# Substitutions in a minibinder against ribonucleoside-diphosphate reductase

The target was a ribonucleoside-diphosphate reductase from a marine sediment metagenome.

Target sequence: MAKGQRKGQKKQDDETKISGYAAKEPAKRESLPDTRASITHKAIITDPALGEMHLFLTVGLYEDKMPGELFAHIGKQGTTLRGLMDTIAIELSLLLQYGVPLAEIVEQFKGTRFEPMGKTSNRAIPECHSLIDYIVRWLELTFKEPL

Starting binder sequence: RRFRRFWIREEDGEIEVGVEDVDDDSEEAYVIMEPNGVEIYVPDDDYDDEEVREYLEYLYRQYRRRR

A model of the two together, with the target as the first chain:
């Protein structure tokens, strides 16, 4: 005997009480431990018009050594660029903590072109198309998939 | 290998900072974050002290803000 008029549609009884919504739970954010190890990296990116950019990256790790948090800082720059870098780092950290695979993050931003861009001090990434292009390529190299 | 340890710590509302020479087996710079402070370890010959101090202050402010 079918119940009500929800025949043919999957129903979730205990996770949703909101009429009209799919039975989808909110994404769950995984916090990092209060004490954590981090990987730190410095690169110099030389833009022909803007000059040298000293980029510092730090990645906070979960106990299993997977990345969960990014800090990104540009030294010797005005508040706008530093503020945008901080915002990007927070957004990437949220993506990681909500379980977005690093490969998807890399796919979205790798190759993005906007200044500052140019040659870098990292021989593995000799030139970047933007700061975010450098960051995600560096993350990809640093956190290769487990074998 | 020769490293420099830079640290910032909060105890009872007071902020303390320091730097010291240390020996470390690591290949690369790294950071340790704790509820009341941040430490950064850098190879002695690869980093400018002034830049590292600025970065340490940035990390400390961000780590507190994000908690």
């Amino acid at each position: 005997m079918a119940k009500g008029q929800r025949k043919g549609q999957k129903k979730q009884d205990d996770e949703t009480k909101i009429s009209g919504y799919a039975a989808k739970e909110p994404a769950k954010r995984e916090s990092l431990p209060d004490t954590r190890a981090s990987i730190t990296h410095k690169a110099i990116i030389t833009d022909p018009a803007l000059g040298e950019m000293h980029l510092f990256l730090t990645v906070g790790l979960y106990e299993d050594k997977m990345p969960g948090e990014l800090f990104a800082h540009i030294g010797k720059q005005g508040t706008t660029l530093r503020g945008l870098m901080d915002t990007i780092a927070i957004e990437l950290s949220l993506l990681l903590q909500y379980g977005v695979p690093l490969a998807e993050i890399v796919e979205q931003f790798k190759g993005t072109r906007f200044e500052p861009m140019g040659k870098t001090s990292n021989r593995a990434i000799p030139e970047c198309h933007s700061l975010i292009d450098y960051i995600v390529r560096w993350l990809e190299l640093t956190f290769k998939e487990p074998l | 290998r020769r490293f420099r340890r830079f640290w910032i710590r909060e105890e009872d509302g007071e902020i303390e900072v320091g730097v010291e020479d240390v020996d470390d087996d690591s290949e690369e710079a790294y950071v340790i974050m704790e509820p009341n402070g941040v430490e950064i370890y850098v190879p002695d010959d690869d980093y400018d002290d002034e830049e590292v101090r600025e970065y340490l202050e940035y990390l400390y402010r961000q780590y507190r803000r994000r908690r």

All structures and outcomes described here were computed, and none was measured in an experiment.

Variant 1. The substitution E28Q raised predicted affinity over the starting design. It removed a negative charge from a binder loop, at a position where neither glutamate nor glutamine held a steady contact with the target. Farther away, the binder's Arg66 gained a salt bridge to target Glu69, while its Glu54 lost a hydrogen bond to target His73. These distant shifts did not clearly explain the gain. E28Q was kept, and this variant became the parent, meaning the best design so far and the one on which the next substitutions were made.

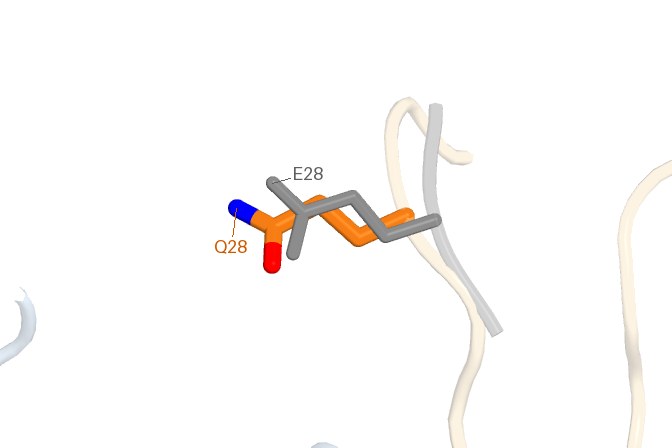
E28Q is shown with no target residue near enough to draw, in the close-up colours of gray for the old side chain, orange for the new and blue for the target. Each close-up shows one of several predicted models, with close polar atoms joined by dashes; only those that persist from model to model count as bonds in the text.

Variant 2. With E51G and Y58L, both in the binder's helix, predicted affinity was much lower than the parent's. Glu51 had formed a salt bridge with target Lys42, hydrogen-bonded to His54 and rested against Phe56; glycine only grazed Phe56. The binder's Tyr58 had hydrogen-bonded to target Asp86 and the backbone of Ala72, whereas leucine, which has no hydroxyl, kept just a contact with His73. Either loss could have been costly, and glycine also tends to destabilize helices. The pair was discarded.

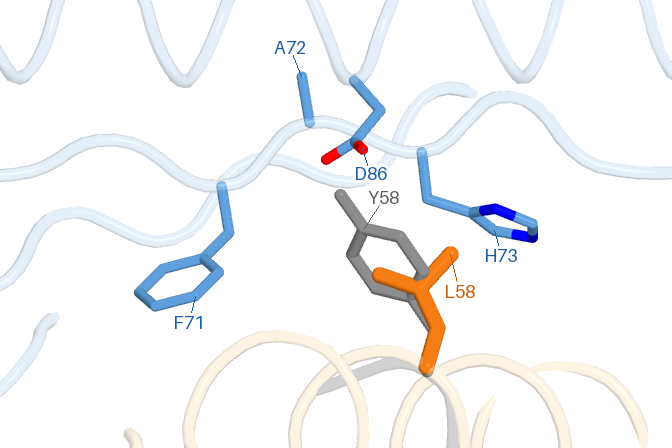
Y58L is shown with target Phe71, Ala72, His73 and Asp86.

Variant 3. I8L and Q62R together lowered predicted affinity. Position 8, in the binder's first strand, made no lasting target contact with either side chain. In the helix, Gln62 had lain against target Phe71 and hydrogen-bonded to Asp86. Arginine gave up that bond and reached toward Ile90, Ser93 and the backbone of Leu70, groups that the binder's Arg66 already engaged in the parent. Two arginines may have competed for one site, although an effect of I8L on the fold could not be excluded. Neither substitution was kept.

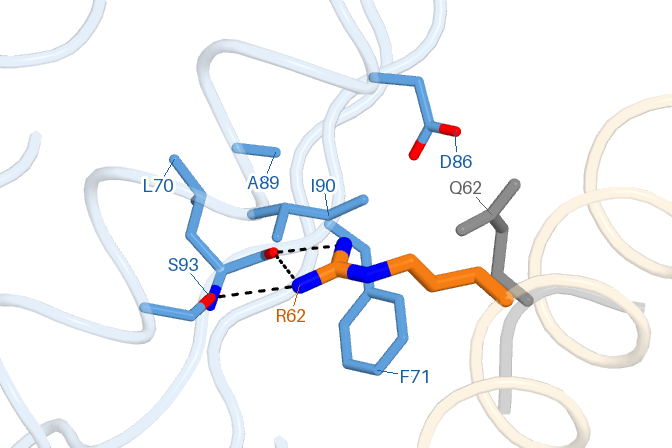
Q62R is shown with target Leu70, Phe71, Asp86, Ala89, Ile90 and Ser93.

Variant 4. Combining E34M with Q62I gave lower predicted affinity. Position 34, in the binder's third strand, only skimmed target Asp34 and Thr35 before and after. Isoleucine at binder position 62 still met target Phe71 but could not hydrogen-bond to Asp86. Both replacements of Gln62 had thus lost that bond, suggesting that a polar group suited the spot, but each had come with a second substitution. The parent was retained.

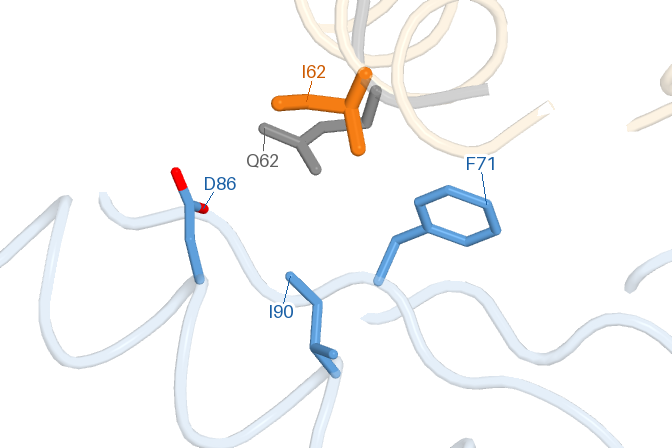
Q62I is shown with target Phe71, Asp86 and Ile90.

Variant 5. Predicted affinity fell with V31S and Y55W. The binder's Val31 lay in the third strand, paired backbone to backbone with target Ser38, and its side chain touched Ser38, Thr40 and Thr58. Serine preserved the pairing and exchanged the side-chain packing for further hydrogen bonding to Ser38. In the binder's helix, Tyr55 had sat against target Phe56 and His73 while hydrogen-bonding to both the side chain and backbone of Thr58. Tryptophan kept Phe56 and the side-chain bond and touched Thr40, but lost His73 and the backbone bond. The larger ring may have fitted less well, though the two effects were not separated. Both substitutions were dropped.

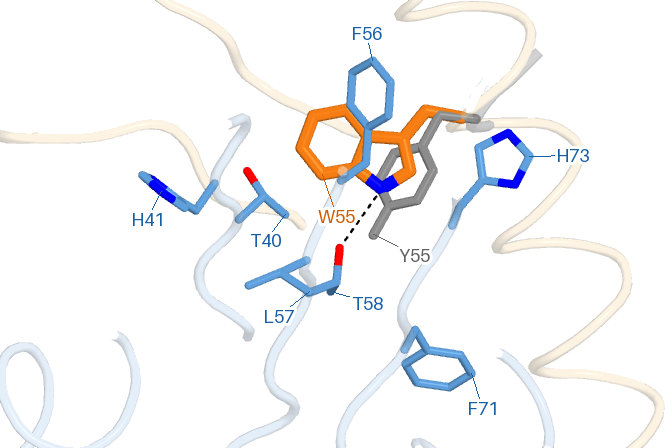
Y55W is shown with target Thr40, Phe56, Thr58, His73 and neighbouring residues.

Variant 6. Y55R, made alone, left predicted affinity lower than the parent's. Arginine stayed against target Phe56 and hydrogen-bonded to Thr40, but lost the tyrosine's bonds to Thr58 and its contact with His73. The binder's Ala29 also lost its backbone pairing with target Thr40. A flexible, charged side chain was probably a poor replacement for a flat ring that held a hydroxyl in place against the target's sheet. Tyr55 stayed.

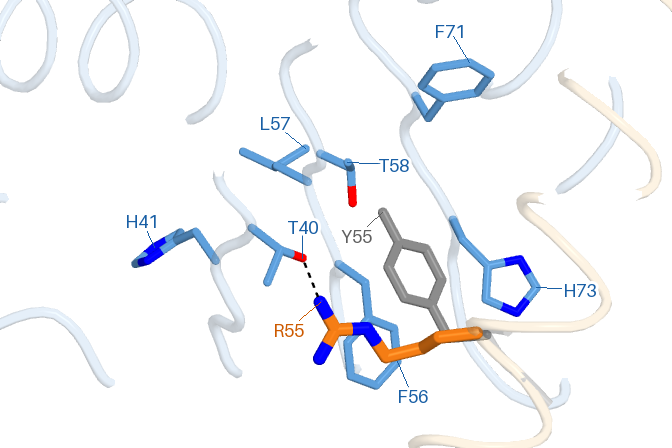
Y55R is shown with target Thr40, Phe56, Thr58, His73 and neighbouring residues.

Variant 7. The helix substitutions E51V and E54P produced a large drop in predicted affinity. Valine at binder position 51 still touched target Phe56 but could not replace the carboxylate's interactions with Lys42 and His54. The binder's Glu54 had been only loosely near target His73, Gly75, Lys76 and Arg82, and proline made no steady contact. Proline also lacks the backbone NH that a helix needs, so it may have distorted this segment. As in variant 2, removing Glu51 accompanied a steep loss without being isolated as its cause. The parent stood.

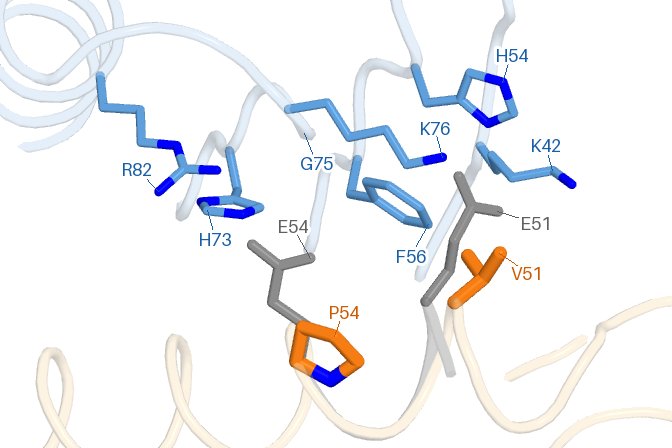
E51V and E54P are shown with target Lys42, His54, Phe56, His73, Gly75, Lys76 and Arg82.

Variant 8. For V31L with R66L, predicted affinity was far lower. Leucine at binder position 31 touched the same target residues as valine, but the backbone pairing with Ser38 disappeared. Near the end of the binder's helix, Arg66 had laid its long side chain against target Phe71 and Ile90 while bonding to Glu69, Ser93 and the backbone of Leu70. Leucine kept the hydrophobic contacts and lost all of those polar ones, forming instead a backbone hydrogen bond to target Arg29. Both the strand and the helix had therefore lost interactions, and neither substitution was carried forward.

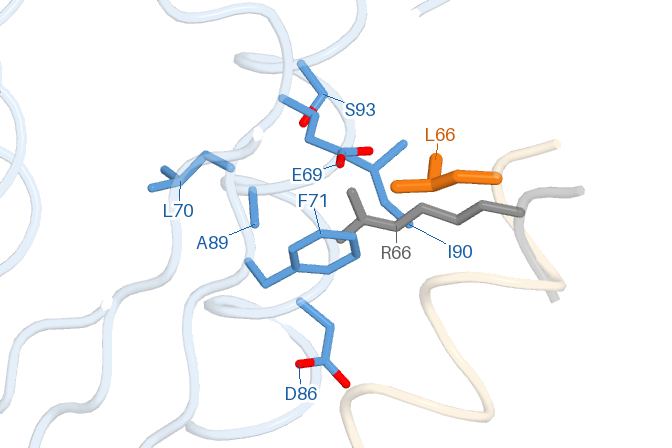
R66L is shown with target Glu69, Leu70, Phe71, Ile90, Ser93 and neighbouring residues.

Variant 9. A29I left predicted affinity about the same. Ala29, in the loop before the binder's third strand, had paired its backbone with target Thr40. Isoleucine replaced that bond with side-chain contacts to Thr40 and Phe56, while the nearby binder residue Val31 lost its regular pairing with target Ser38 and some of its packing. The added hydrophobic contact seemed to be offset by a less well aligned strand. Alanine was retained.

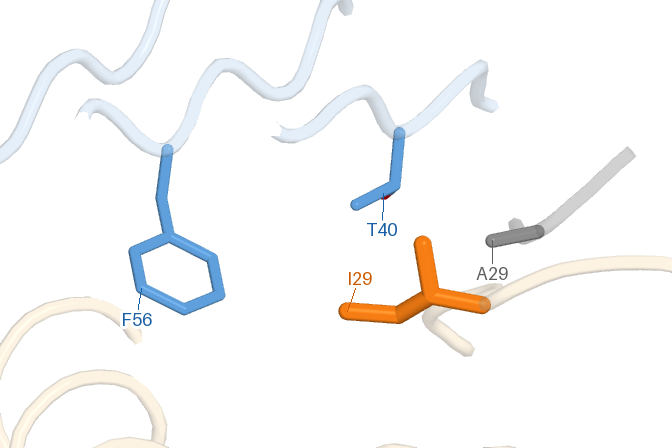
A29I is shown with target Thr40 and Phe56.

Variant 10. Predicted affinity was essentially unchanged by E34G. Like the glutamate before it, glycine at binder position 34 only brushed target Asp34 and Thr35, which suggested that the side chain had contributed little. Elsewhere, the binder's Glu54 regained its bond to target His73, while Ala29 lost its pairing with target Thr40 and Arg66 its salt bridge to target Glu69. The variant did not replace the parent.

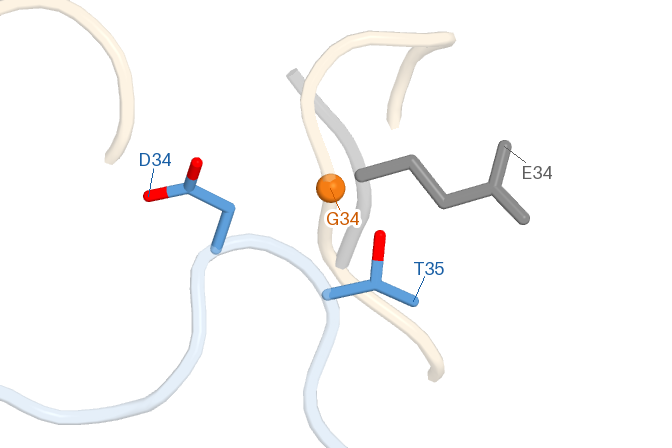
E34G is shown with target Asp34 and Thr35.

Variant 11. The single substitution R66H made predicted affinity much lower. Histidine touched only target Ile90, losing the contact with Phe71 and the polar interactions with Glu69, Ser93 and the Leu70 backbone. This showed the importance of the binder's Arg66 in a way that variant 8 could not. Histidine is shorter and usually neutral, and it probably could not span a site that called for both a nonpolar stem and a far-reaching hydrogen-bond donor. Arginine remained.

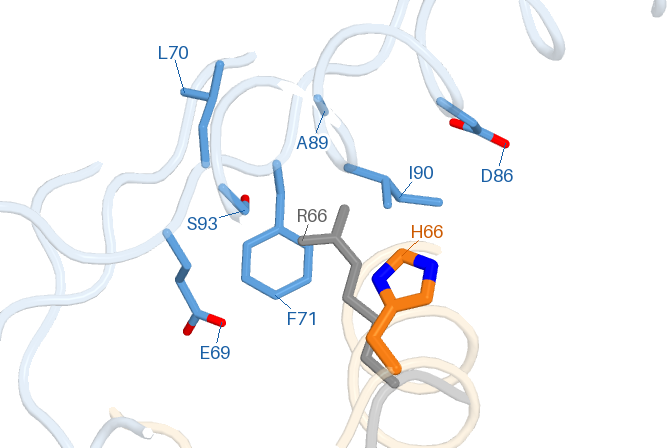
R66H is shown with target Glu69, Leu70, Phe71, Ile90, Ser93 and neighbouring residues.

Variant 12. With V31A, predicted affinity was higher. Alanine gave up valine's side-chain contacts but preserved the pairing with target Ser38 and added backbone hydrogen bonding to it. Next to it, the binder's Gln28 settled against target Ile39, and its Ala29 against target Thr40. A smaller side chain may have let the two strands lie closer, consistent with the pairing lost with leucine in variant 8. Serine was small too, but its effect could have been masked by Y55W. The salt bridge from the binder's Arg66 to target Glu69 disappeared, so it was evidently dispensable. This variant, carrying E28Q and V31A, became the parent.

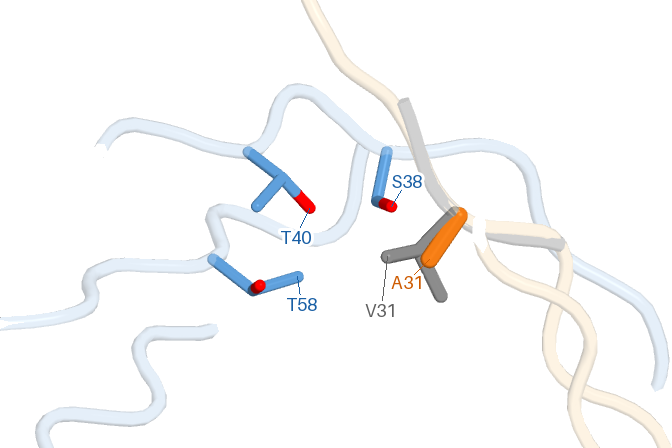
V31A is shown with target Ser38, Thr40 and Thr58.

Variant 13. P35R and R66Y sharply lowered predicted affinity. Pro35, in the loop after the binder's third strand, had rested against target Asp34; arginine hardly reached it and formed no salt bridge, despite their opposite charges. Tyrosine at binder position 66 held no steady contact, abandoning target Leu70, Phe71, Ile90 and Ser93. Given variant 11, the loss of Arg66 was a likely contributor, though removing the proline may also have loosened the loop. The pair was set aside.

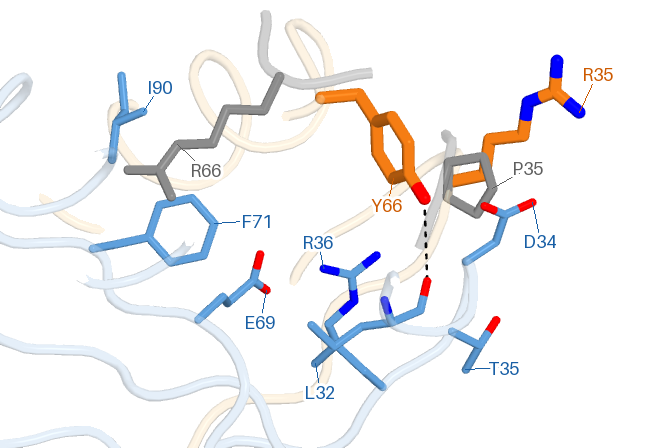
R66Y and P35R are shown with target Asp34, Thr35, Arg36, Phe71, Ile90 and neighbouring residues.

Variant 14. Y55F resulted in lower predicted affinity. Phenylalanine made broad contact with target Thr40, Phe56, Leu57, Thr58 and His73, but without a hydroxyl it could not hydrogen-bond to Thr58. Since the hydroxyl was the only chemical difference, this was the clearest sign that those bonds mattered more than additional packing. Tryptophan and arginine had likewise failed to reproduce the bond to the Thr58 backbone. The binder kept Tyr55.

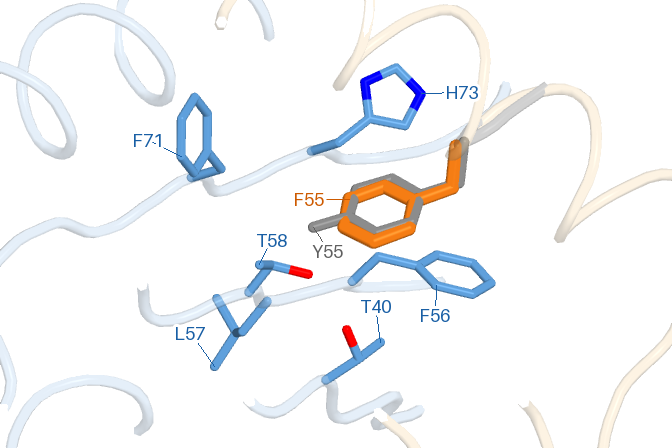
Y55F is shown with target Thr40, Phe56, Leu57, Thr58, Phe71 and His73.

Variant 15. After L59K, predicted affinity was far below the parent's. Leu59, in the binder's helix, had lain against target Thr58 and Phe71, and lysine touched the same residues, so the contacts alone did not explain the drop. A plausible reason was that lysine brought a charge into a sheltered, largely nonpolar spot with no acidic partner to repay the loss of surrounding water. Leucine was kept.

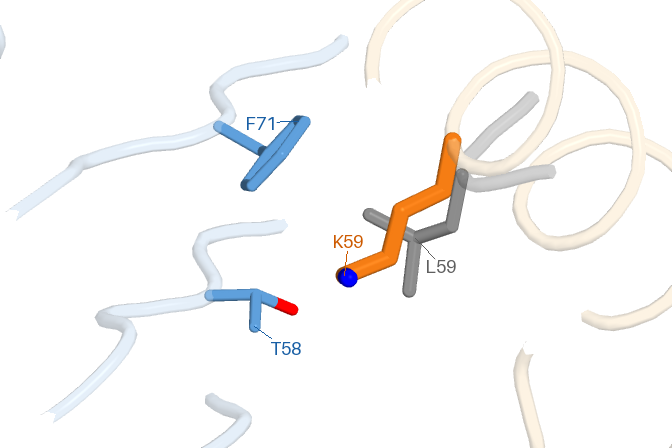
L59K is shown with target Thr58 and Phe71.

Variant 16. E34G together with D44V gave higher predicted affinity. The binder's Glu34 had rested against target Thr35 in this parent, and glycine only skimmed Thr35 and Asp34. Position 44, in a binder loop, had no steady target contact as either aspartate or valine. The binder's Glu54 regained its hydrogen bond to target His73, and its Tyr63 lost one to target Arg36. These changes offered no clear explanation. E34G alone had been neutral, which hinted at a role for D44V, but that test preceded V31A, and D44V was never tried alone. Both substitutions entered the new parent.

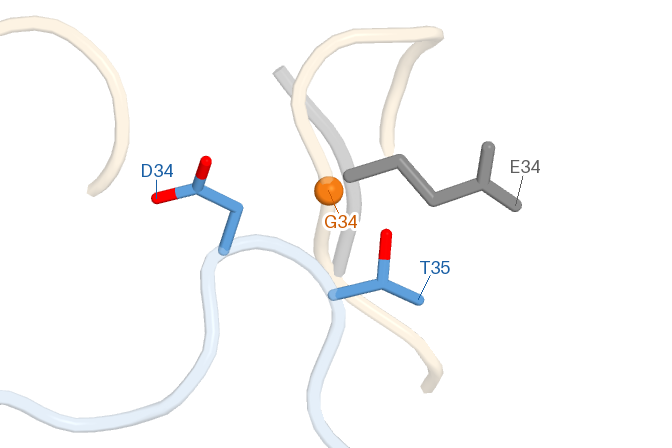
E34G is shown with target Asp34 and Thr35.

Variant 17. Y30H made no appreciable difference to predicted affinity. Both rings, in the binder's third strand, only grazed target Ser38, Ile39 and Thr40. Side chains alternate sides along a strand, so this one probably pointed away from the surface met by the binder's Ala31. The bond between the binder's Glu54 and target His73 vanished again at no evident cost. The parent was left unchanged.

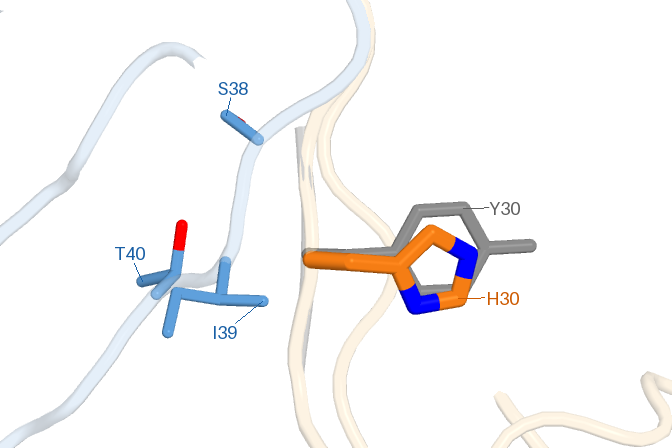
Y30H is shown with target Ser38, Ile39 and Thr40.

The best design overall was variant 16, which carried E28Q, V31A, E34G and D44V. Its predicted affinity was much higher than that of the starting design, and its interface was modelled with confidence.

Final binder sequence: RRFRRFWIREEDGEIEVGVEDVDDDSEQAYAIMGPNGVEIYVPVDDYDDEEVREYLEYLYRQYRRRR

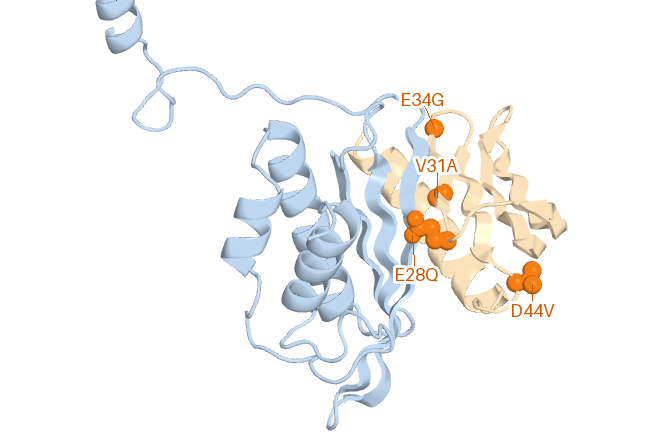
The whole final complex is shown with the target in pale blue, the binder in pale orange and the side chains that differ from the start as orange spheres.

The predictions favored a binder that paired a strand with the edge of the target's sheet and laid a helix across its face. In the strand and the loop before it, the backbones of binder Ala29, Ala31 and Met33 bonded to target Thr40, Ser38 and Arg36. Alanine was preferred to valine at position 31, while positions 30 and 34 tolerated change. Every improvement outside position 31 removed acidic residues with little or no target contact, though the reason remained unclear.

In the binder's helix, the best-supported preferences were tyrosine at 55 for its hydroxyl against target Thr58, nonpolar leucine at 59 against Phe71, and arginine at 66 to cover Phe71 and Ile90 while bonding to Ser93 and the Leu70 backbone. Evidence from paired substitutions, which was less direct, favored glutamate at 51 for target Lys42 and His54, tyrosine at 58 for Ala72 and Asp86, and glutamine at 62 beside Phe71. The predictions argued against a charge at 59, against replacing the side chains at 55 or 66 with ones that could not make their hydrogen bonds, and, more tentatively, against bulk at 31 and glycine or proline within the helix.